# Fitting a helical minibinder to a sugar transporter subunit

The target was subunit IIA of a PTS sugar transporter from Spiroplasma, and the starting design was a 94-residue minibinder.

Target: MEKNQILKPEQIFLDIDESSQKETFIKIASVAKELNFINKEKKLIKAFYKREKESSTGFGDGFAIPHARNNDIKKPGIFFLRLKDGVEWDALDGNPVKIVIALIVPLDKASDTHLELLSKVAQRIIKPEVQKVLSTSKDKEKILKELMG

Starting design: DKKKKEKLIEYLEEFLTAILTLIIALNNPKIVKKLKKQMMKILDKMKKVAKDDKKINREVNKLEKAVKKIKKGKKSNVSQLLEEFSSLLKVINQ

Structure prediction before any mutation:
Amino acid sequence: MEKNQILKPEQIFLDIDESSQKETFIKIASVAKELNFINKEKKLIKAFYKREKESSTGFGDGFAIPHARNNDIKKPGIFFLRLKDGVEWDALDGNPVKIVIALIVPLDKASDTHLELLSKVAQRIIKPEVQKVLSTSKDKEKILKELMG
Amino acid sequence: DKKKKEKLIEYLEEFLTAILTLIIALNNPKIVKKLKKQMMKILDKMKKVAKDDKKINREVNKLEKAVKKIKKGKKSNVSQLLEEFSSLLKVINQ
Repeated sequence: MEKNQILKPEQIFLDIDESSQKETFIKIASVAKELNFINKEKKLIKAFYKREKESSTGFGDGFAIPHARNNDIKKPGIFFLRLKDGVEWDALDGNPVKIVIALIVPLDKASDTHLELLSKVAQRIIKPEVQKVLSTSKDKEKILKELMG
Repeated sequence: DKKKKEKLIEYLEEFLTAILTLIIALNNPKIVKKLKKQMMKILDKMKKVAKDDKKINREVNKLEKAVKKIKKGKKSNVSQLLEEFSSLLKVINQ
């Protein structure tokens, strides 16, 4: 059970063509279903939008951390997407987003898992040296190591 | 008490959202001032829910001190705030 990593290389996508927030959410949901994290793609996409309505998940410096918790999510997962071109995310700093780190968590696994993972990711990506690797590396294993650290 | 824990977790979610917004807006002094005020209000609500719980209140006070230290442009203060957030979360889940 605990041998299943929250983030695997199959959940890392580098320099992809998705060019909108919507396309990004669709891609994440498709991969999450393919890798058996969820059953219902539309439910996950809706959950990401519900979270964005509360406030933008645009973290700053071209990063976003969309996150969702619902009863269709079977296990916690992180999905790393680096977009070829920056996309509009309504970030407060006005910058487009190029790096999307999505977090999904089962509803019945207490919200402490959700908060712990979000806090851990935030602590990593606030560091300039980590941001540089996430922005430039073509090595998925290096990205995994820097983010999960 | 499950209801106390659930309410504290809701406030922690609001608080973390404010921290993430603060990271985005750290160089804007008007937004930083507004977010610090918002965070202090959330901490006051947590104290009311925690009532006499000394362990939780001690951690909330540490988090309050970390919020007060936030200065525009200083990412290290935000990192410390995230560390104190994680500490409080651990205590609530015990």

The binder sat on its first and fourth helices. From the first, Ile9 and Leu16 met the target's Leu115, Glu13 formed a salt bridge with its Arg69, and Leu20 and Ile24 reached the loop carrying its Phe59. The fourth lay along the target helix running from Asp112 to Ile126.

All structures and binding effects here were inferred by computation, not observed. Each candidate carried one binder mutation, made on the best design so far and compared with it.

## 1. p.Ile23Leu

The first candidate, p.Ile23Leu, ranked worse and was dropped. The binder's Ile23 had rested against the target's Ile126. With leucine, the complex could not be modelled reliably, so the cause remained unclear.

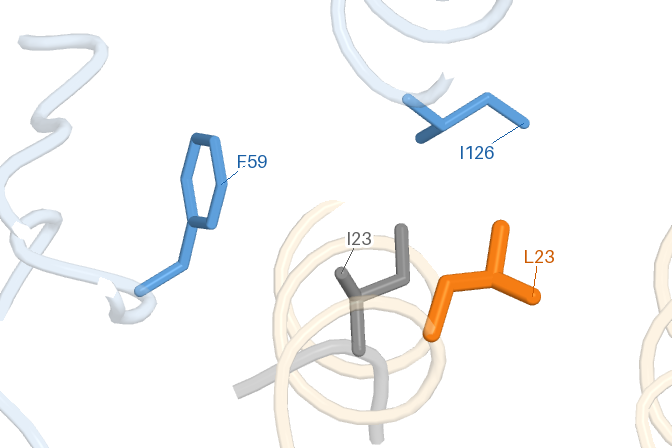
Binder mutation p.Ile23Leu near target Phe59 and Ile126, with the old side chain gray, the new one orange and target residues blue. The close-ups each come from a single predicted structure, whose polar contacts are dashed; the text follows the consensus of the predictions, so the two can differ.

## 2. p.Ile24Leu

The mutation p.Ile24Leu brought a predicted gain and was kept. Isoleucine had touched the target's Gly58, Phe59, Leu92 and Asp93; leucine retained Phe59 and otherwise met Gly60, Phe63 and Ile125. Branching farther from the backbone probably let it reach this more hydrophobic patch, although the binder's Glu13 lost its salt bridge.

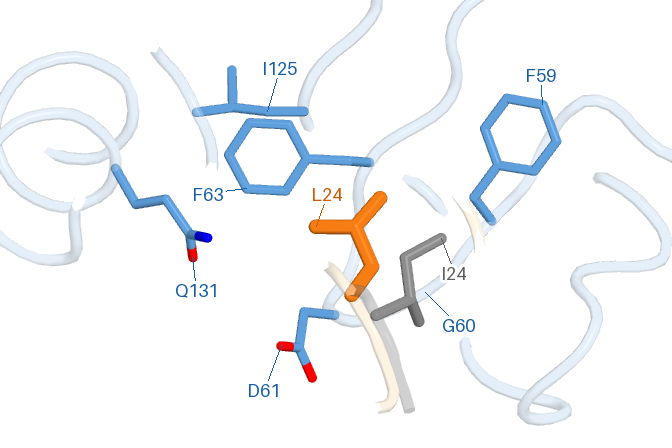
The p.Ile24Leu site with target Phe59, Gly60, Phe63 and Ile125, the old binder overlaid on the new pose.

## 3. p.Lys75Ile

With p.Lys75Ile, the modelled interface deteriorated sharply, and lysine stayed. The side chain traded the target's Pro128 for Ile126, while binder Leu24 and Val78 lost target Ile125 and Ile126, respectively. The shorter, branched residue may have disturbed the surrounding fit.

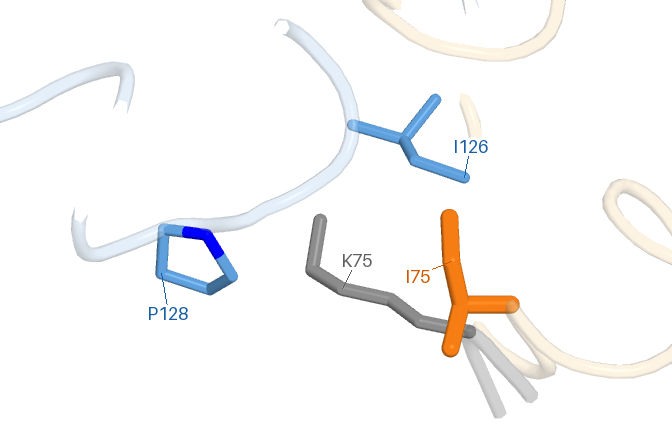
The p.Lys75Ile site beside target Ile126 and Pro128.

## 4. p.Thr17Gly

A predicted loss followed p.Thr17Gly, which was discarded. Threonine had leaned on the target's Phe59, whereas glycine made no lasting contact. Glycine also tends to weaken helices, which may have added to the cost.

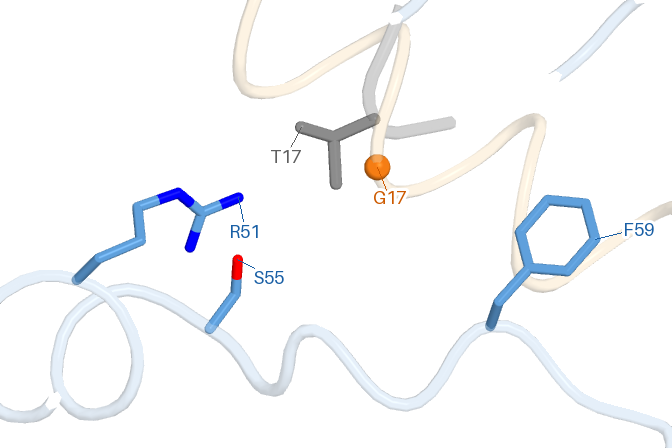
The p.Thr17Gly site with target Arg51, Ser55 and Phe59.

## 5. p.Glu13Leu

The candidate with p.Glu13Leu was predicted to bind worse and was set aside. Glutamate had touched the target's His114 and Leu115; leucine kept only Leu115. Binder Thr17 and Leu20 also lost the target's Phe59, suggesting that the helix had shifted.

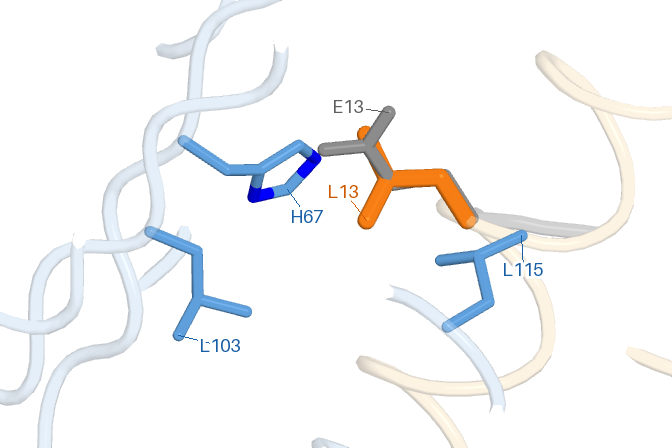
The p.Glu13Leu site with target His67, Leu103 and Leu115, the old binder overlaid on the new pose.

## 6. p.Leu16Ile

The modelled interface improved with p.Leu16Ile, giving a new best design so far. Isoleucine gave up the target's Leu115 but held its Leu118 and Ser119, and binder Leu20 now reached Leu118 too. Since these side chains are equal in size, shape probably made the difference.

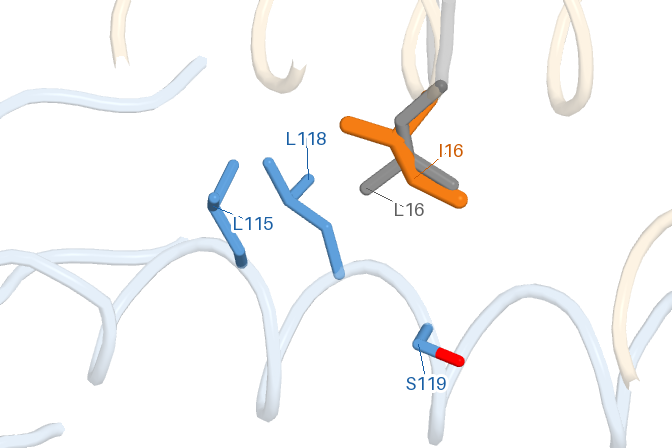
The p.Leu16Ile site against target Leu115, Leu118 and Ser119.

## 7. p.Leu82Tyr

Introducing p.Leu82Tyr caused a large predicted loss, so leucine remained. It had nestled against the target's Ala122 and Gln123. Tyrosine yielded no trustworthy binding arrangement; its ring may have been too bulky to fit between the helices.

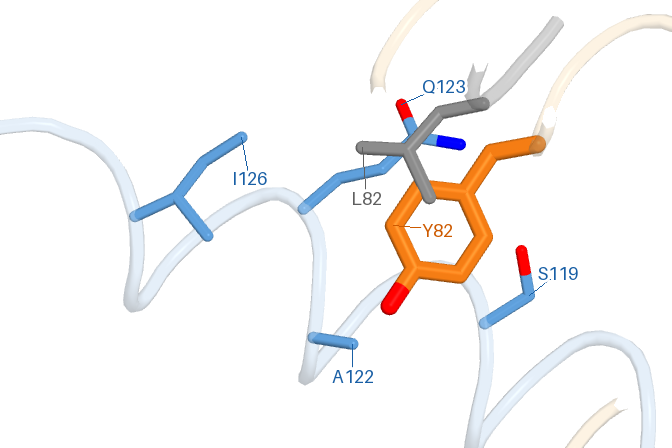
The p.Leu82Tyr site facing target Ser119, Ala122, Gln123 and Ile126.

## 8. p.Ala25Gln

The mutation p.Ala25Gln was predicted to stabilize the complex and was carried forward. Alanine had only grazed the target's Phe59. Glutamine hydrogen-bonded to that residue's backbone and touched the target's Asp93. Its long, polar side chain apparently suited these loops, outweighing the loss of binder Leu20's contact with target Leu118.

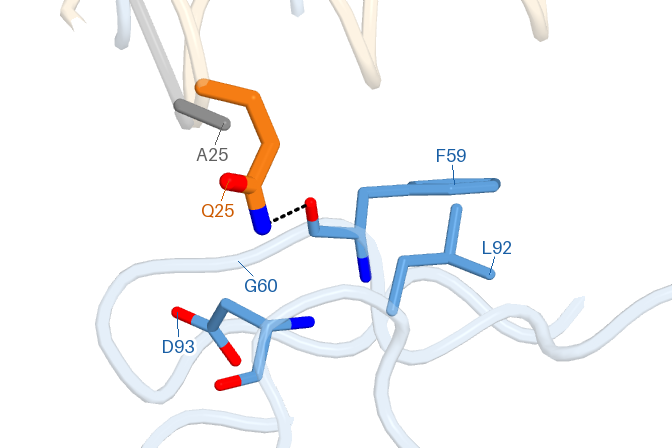
The p.Ala25Gln site among target Phe59, Gly60, Leu92 and Asp93.

## 9. p.Gln25Tyr

At the same position, p.Gln25Tyr ranked far worse and was not kept. Tyrosine touched the target's Gly60 and hydrogen-bonded to its Asp93, but the bond to the Phe59 backbone vanished. Binder Leu24 also lost target Ile125. New contacts, even polar ones, seemingly could not replace glutamine's particular fit.

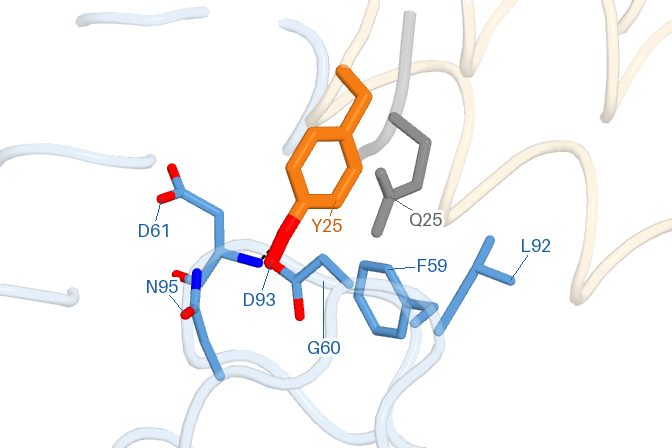
The p.Gln25Tyr site with target Phe59, Gly60 and Asp93.

## 10. p.Leu20Tyr

Predicted binding was about the same with p.Leu20Tyr, so leucine was retained. Tyrosine preserved contacts with the target's Phe59, Ile65 and Ala122, added Leu118, Val121 and Ile125, and hydrogen-bonded to the backbone of Leu118 and Ala122. Why this brought no benefit was not evident from the contacts.

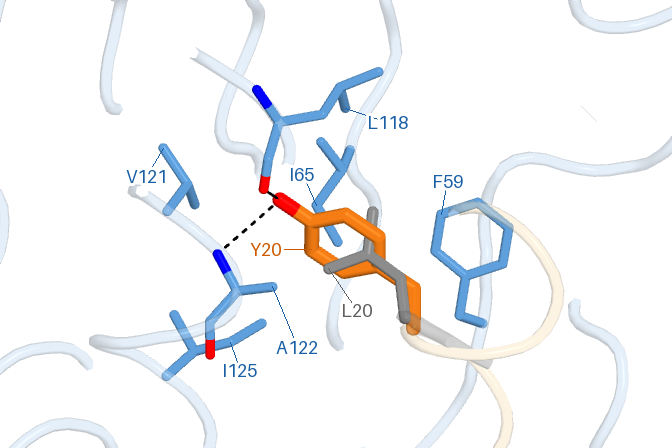
The p.Leu20Tyr site among target Phe59, Ile65, Leu118, Val121, Ala122 and Ile125.

## 11. p.Ile9His

The ranking hardly moved with p.Ile9His, and isoleucine stayed. Histidine kept the target's Ser111 and Leu115 but lost Ala110, while binder Asn93 gained a contact with target Asp112. This position appeared to tolerate a more polar residue.

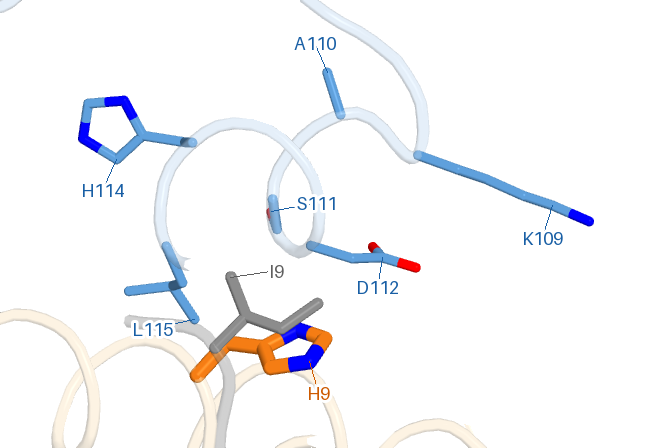
The p.Ile9His site near target Ala110, Ser111, Asp112 and Leu115.

## 12. p.Thr17Glu

The candidate carrying p.Thr17Glu was predicted to bind better and became the best design so far. Like threonine, glutamate touched the target's Phe59, but it added a salt bridge to Arg51 and a hydrogen bond to His67. Its length and negative charge probably let it use polar partners that threonine and glycine could not.

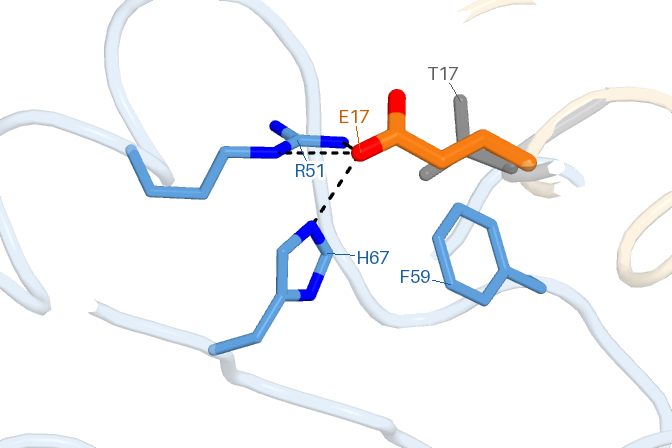
The p.Thr17Glu site with target Arg51, Phe59 and His67.

## 13. p.Lys5Arg

There was no clear predicted change with p.Lys5Arg, which was not adopted. Lysine had only brushed the target's Ala110, and arginine hydrogen-bonded to its backbone. That gain may have been offset by binder Lys75 losing target Ile126.

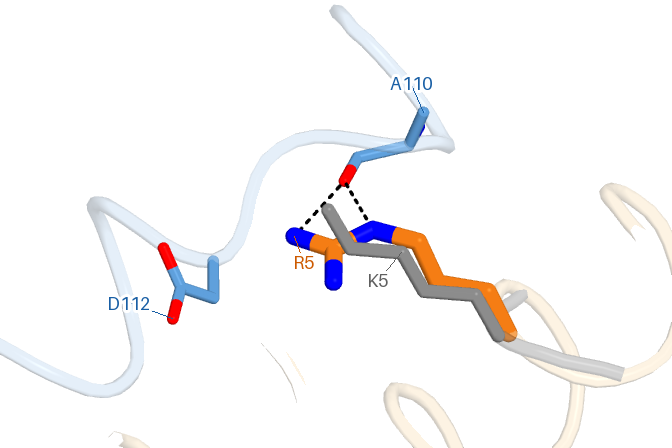
The p.Lys5Arg site beside target Ala110 and Asp112.

## 14. p.Glu6Lys

The charge reversal p.Glu6Lys was predicted to destabilize the complex and was left behind. Glutamate had lain against the target's Lys109; lysine found no stable partner, and binder Ile9 lost target Ala110. Repulsion between the lysines was a plausible cause.

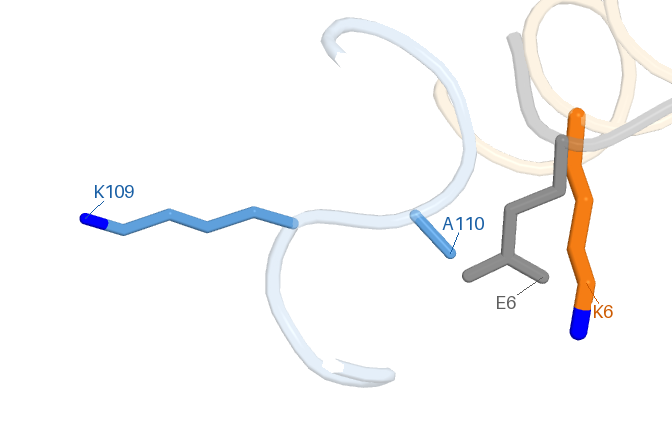
The p.Glu6Lys site near target Lys109 and Ala110.

## 15. p.Phe85Tyr

With p.Phe85Tyr, the modelled interface was essentially unchanged, and phenylalanine remained. Both rings rested on the target's Ser119, and the added hydroxyl gained no new target partner.

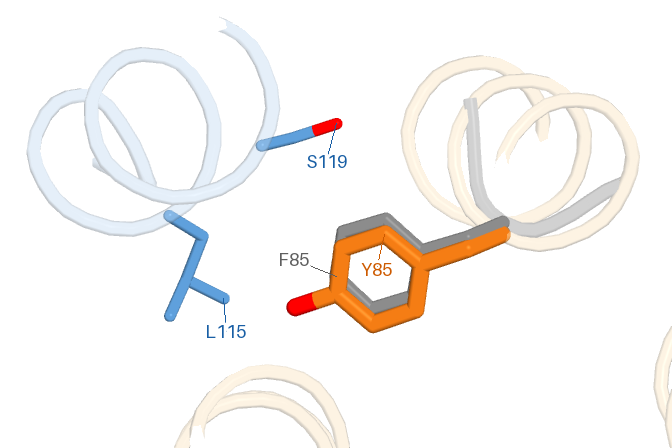
The p.Phe85Tyr site against target Leu115 and Ser119.

## 16. p.Glu13Lys

The mutation p.Glu13Lys ranked worse and was discarded. By now, glutamate had a salt bridge to the target's Arg69 again, plus a hydrogen bond to His114. Lysine lost both and, despite pairing with the target's Glu54, brought positive charge close to its Arg51. Together with the leucine result, this suggested a preference for an acidic residue.

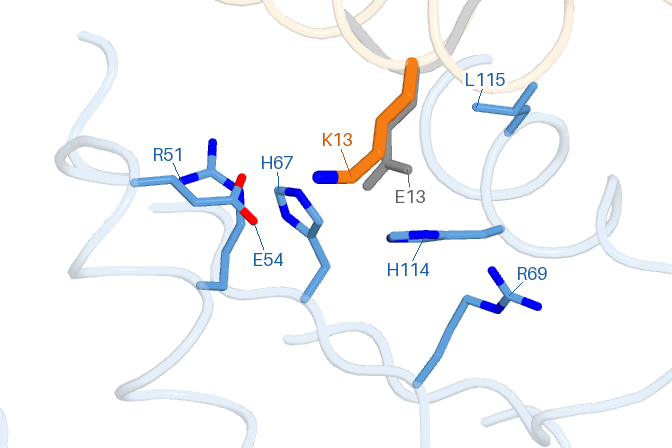
The p.Glu13Lys site with target Arg51, Glu54, Arg69 and His114.

## What the target wants

The best design overall came from candidate 12 and carried p.Leu16Ile + p.Thr17Glu + p.Ile24Leu + p.Ala25Gln. It ranked far better than the start, with a confidently predicted interface.

Final design: DKKKKEKLIEYLEEFIEAILTLILQLNNPKIVKKLKKQMMKILDKMKKVAKDDKKINREVNKLEKAVKKIKKGKKSNVSQLLEEFSSLLKVINQ

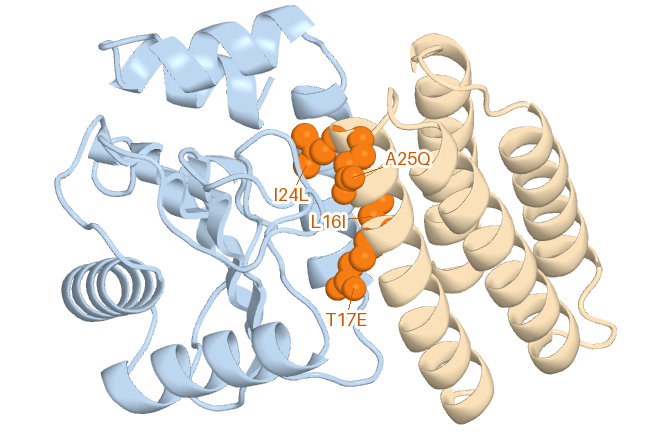
The final complex, with the target pale blue, the binder pale orange and side chains differing from the start as orange spheres.

The predictions favored a hydrophobic center with carefully chosen shapes. On the binder's first helix, that meant Ile16 against target Leu118 and Ser119, Ile23 against target Ala122, Ile125 and Ile126, and Leu24 against target Phe59, Phe63 and Ile125. Even swaps between leucine and isoleucine mattered. On the fourth helix, Leu82 suited target Ala122 and Gln123, and the long, flexible Lys75 suited target Ile126 and Pro128.

Around that center, the predictions favored matched polar groups: binder Glu6 near target Lys109, Glu13 with target Arg69 and His114, Glu17 with target Arg51 and His67, and Gln25 with the target's Phe59 backbone. Binder positions 5, 9, 20 and 85 tolerated the alternatives tried, without clear benefit.

The modelled results argued against lysine at binder positions 6 and 13, leucine at 13 and 23, and glycine at 17, and most strongly against isoleucine at 75 and tyrosine at 25 or 82.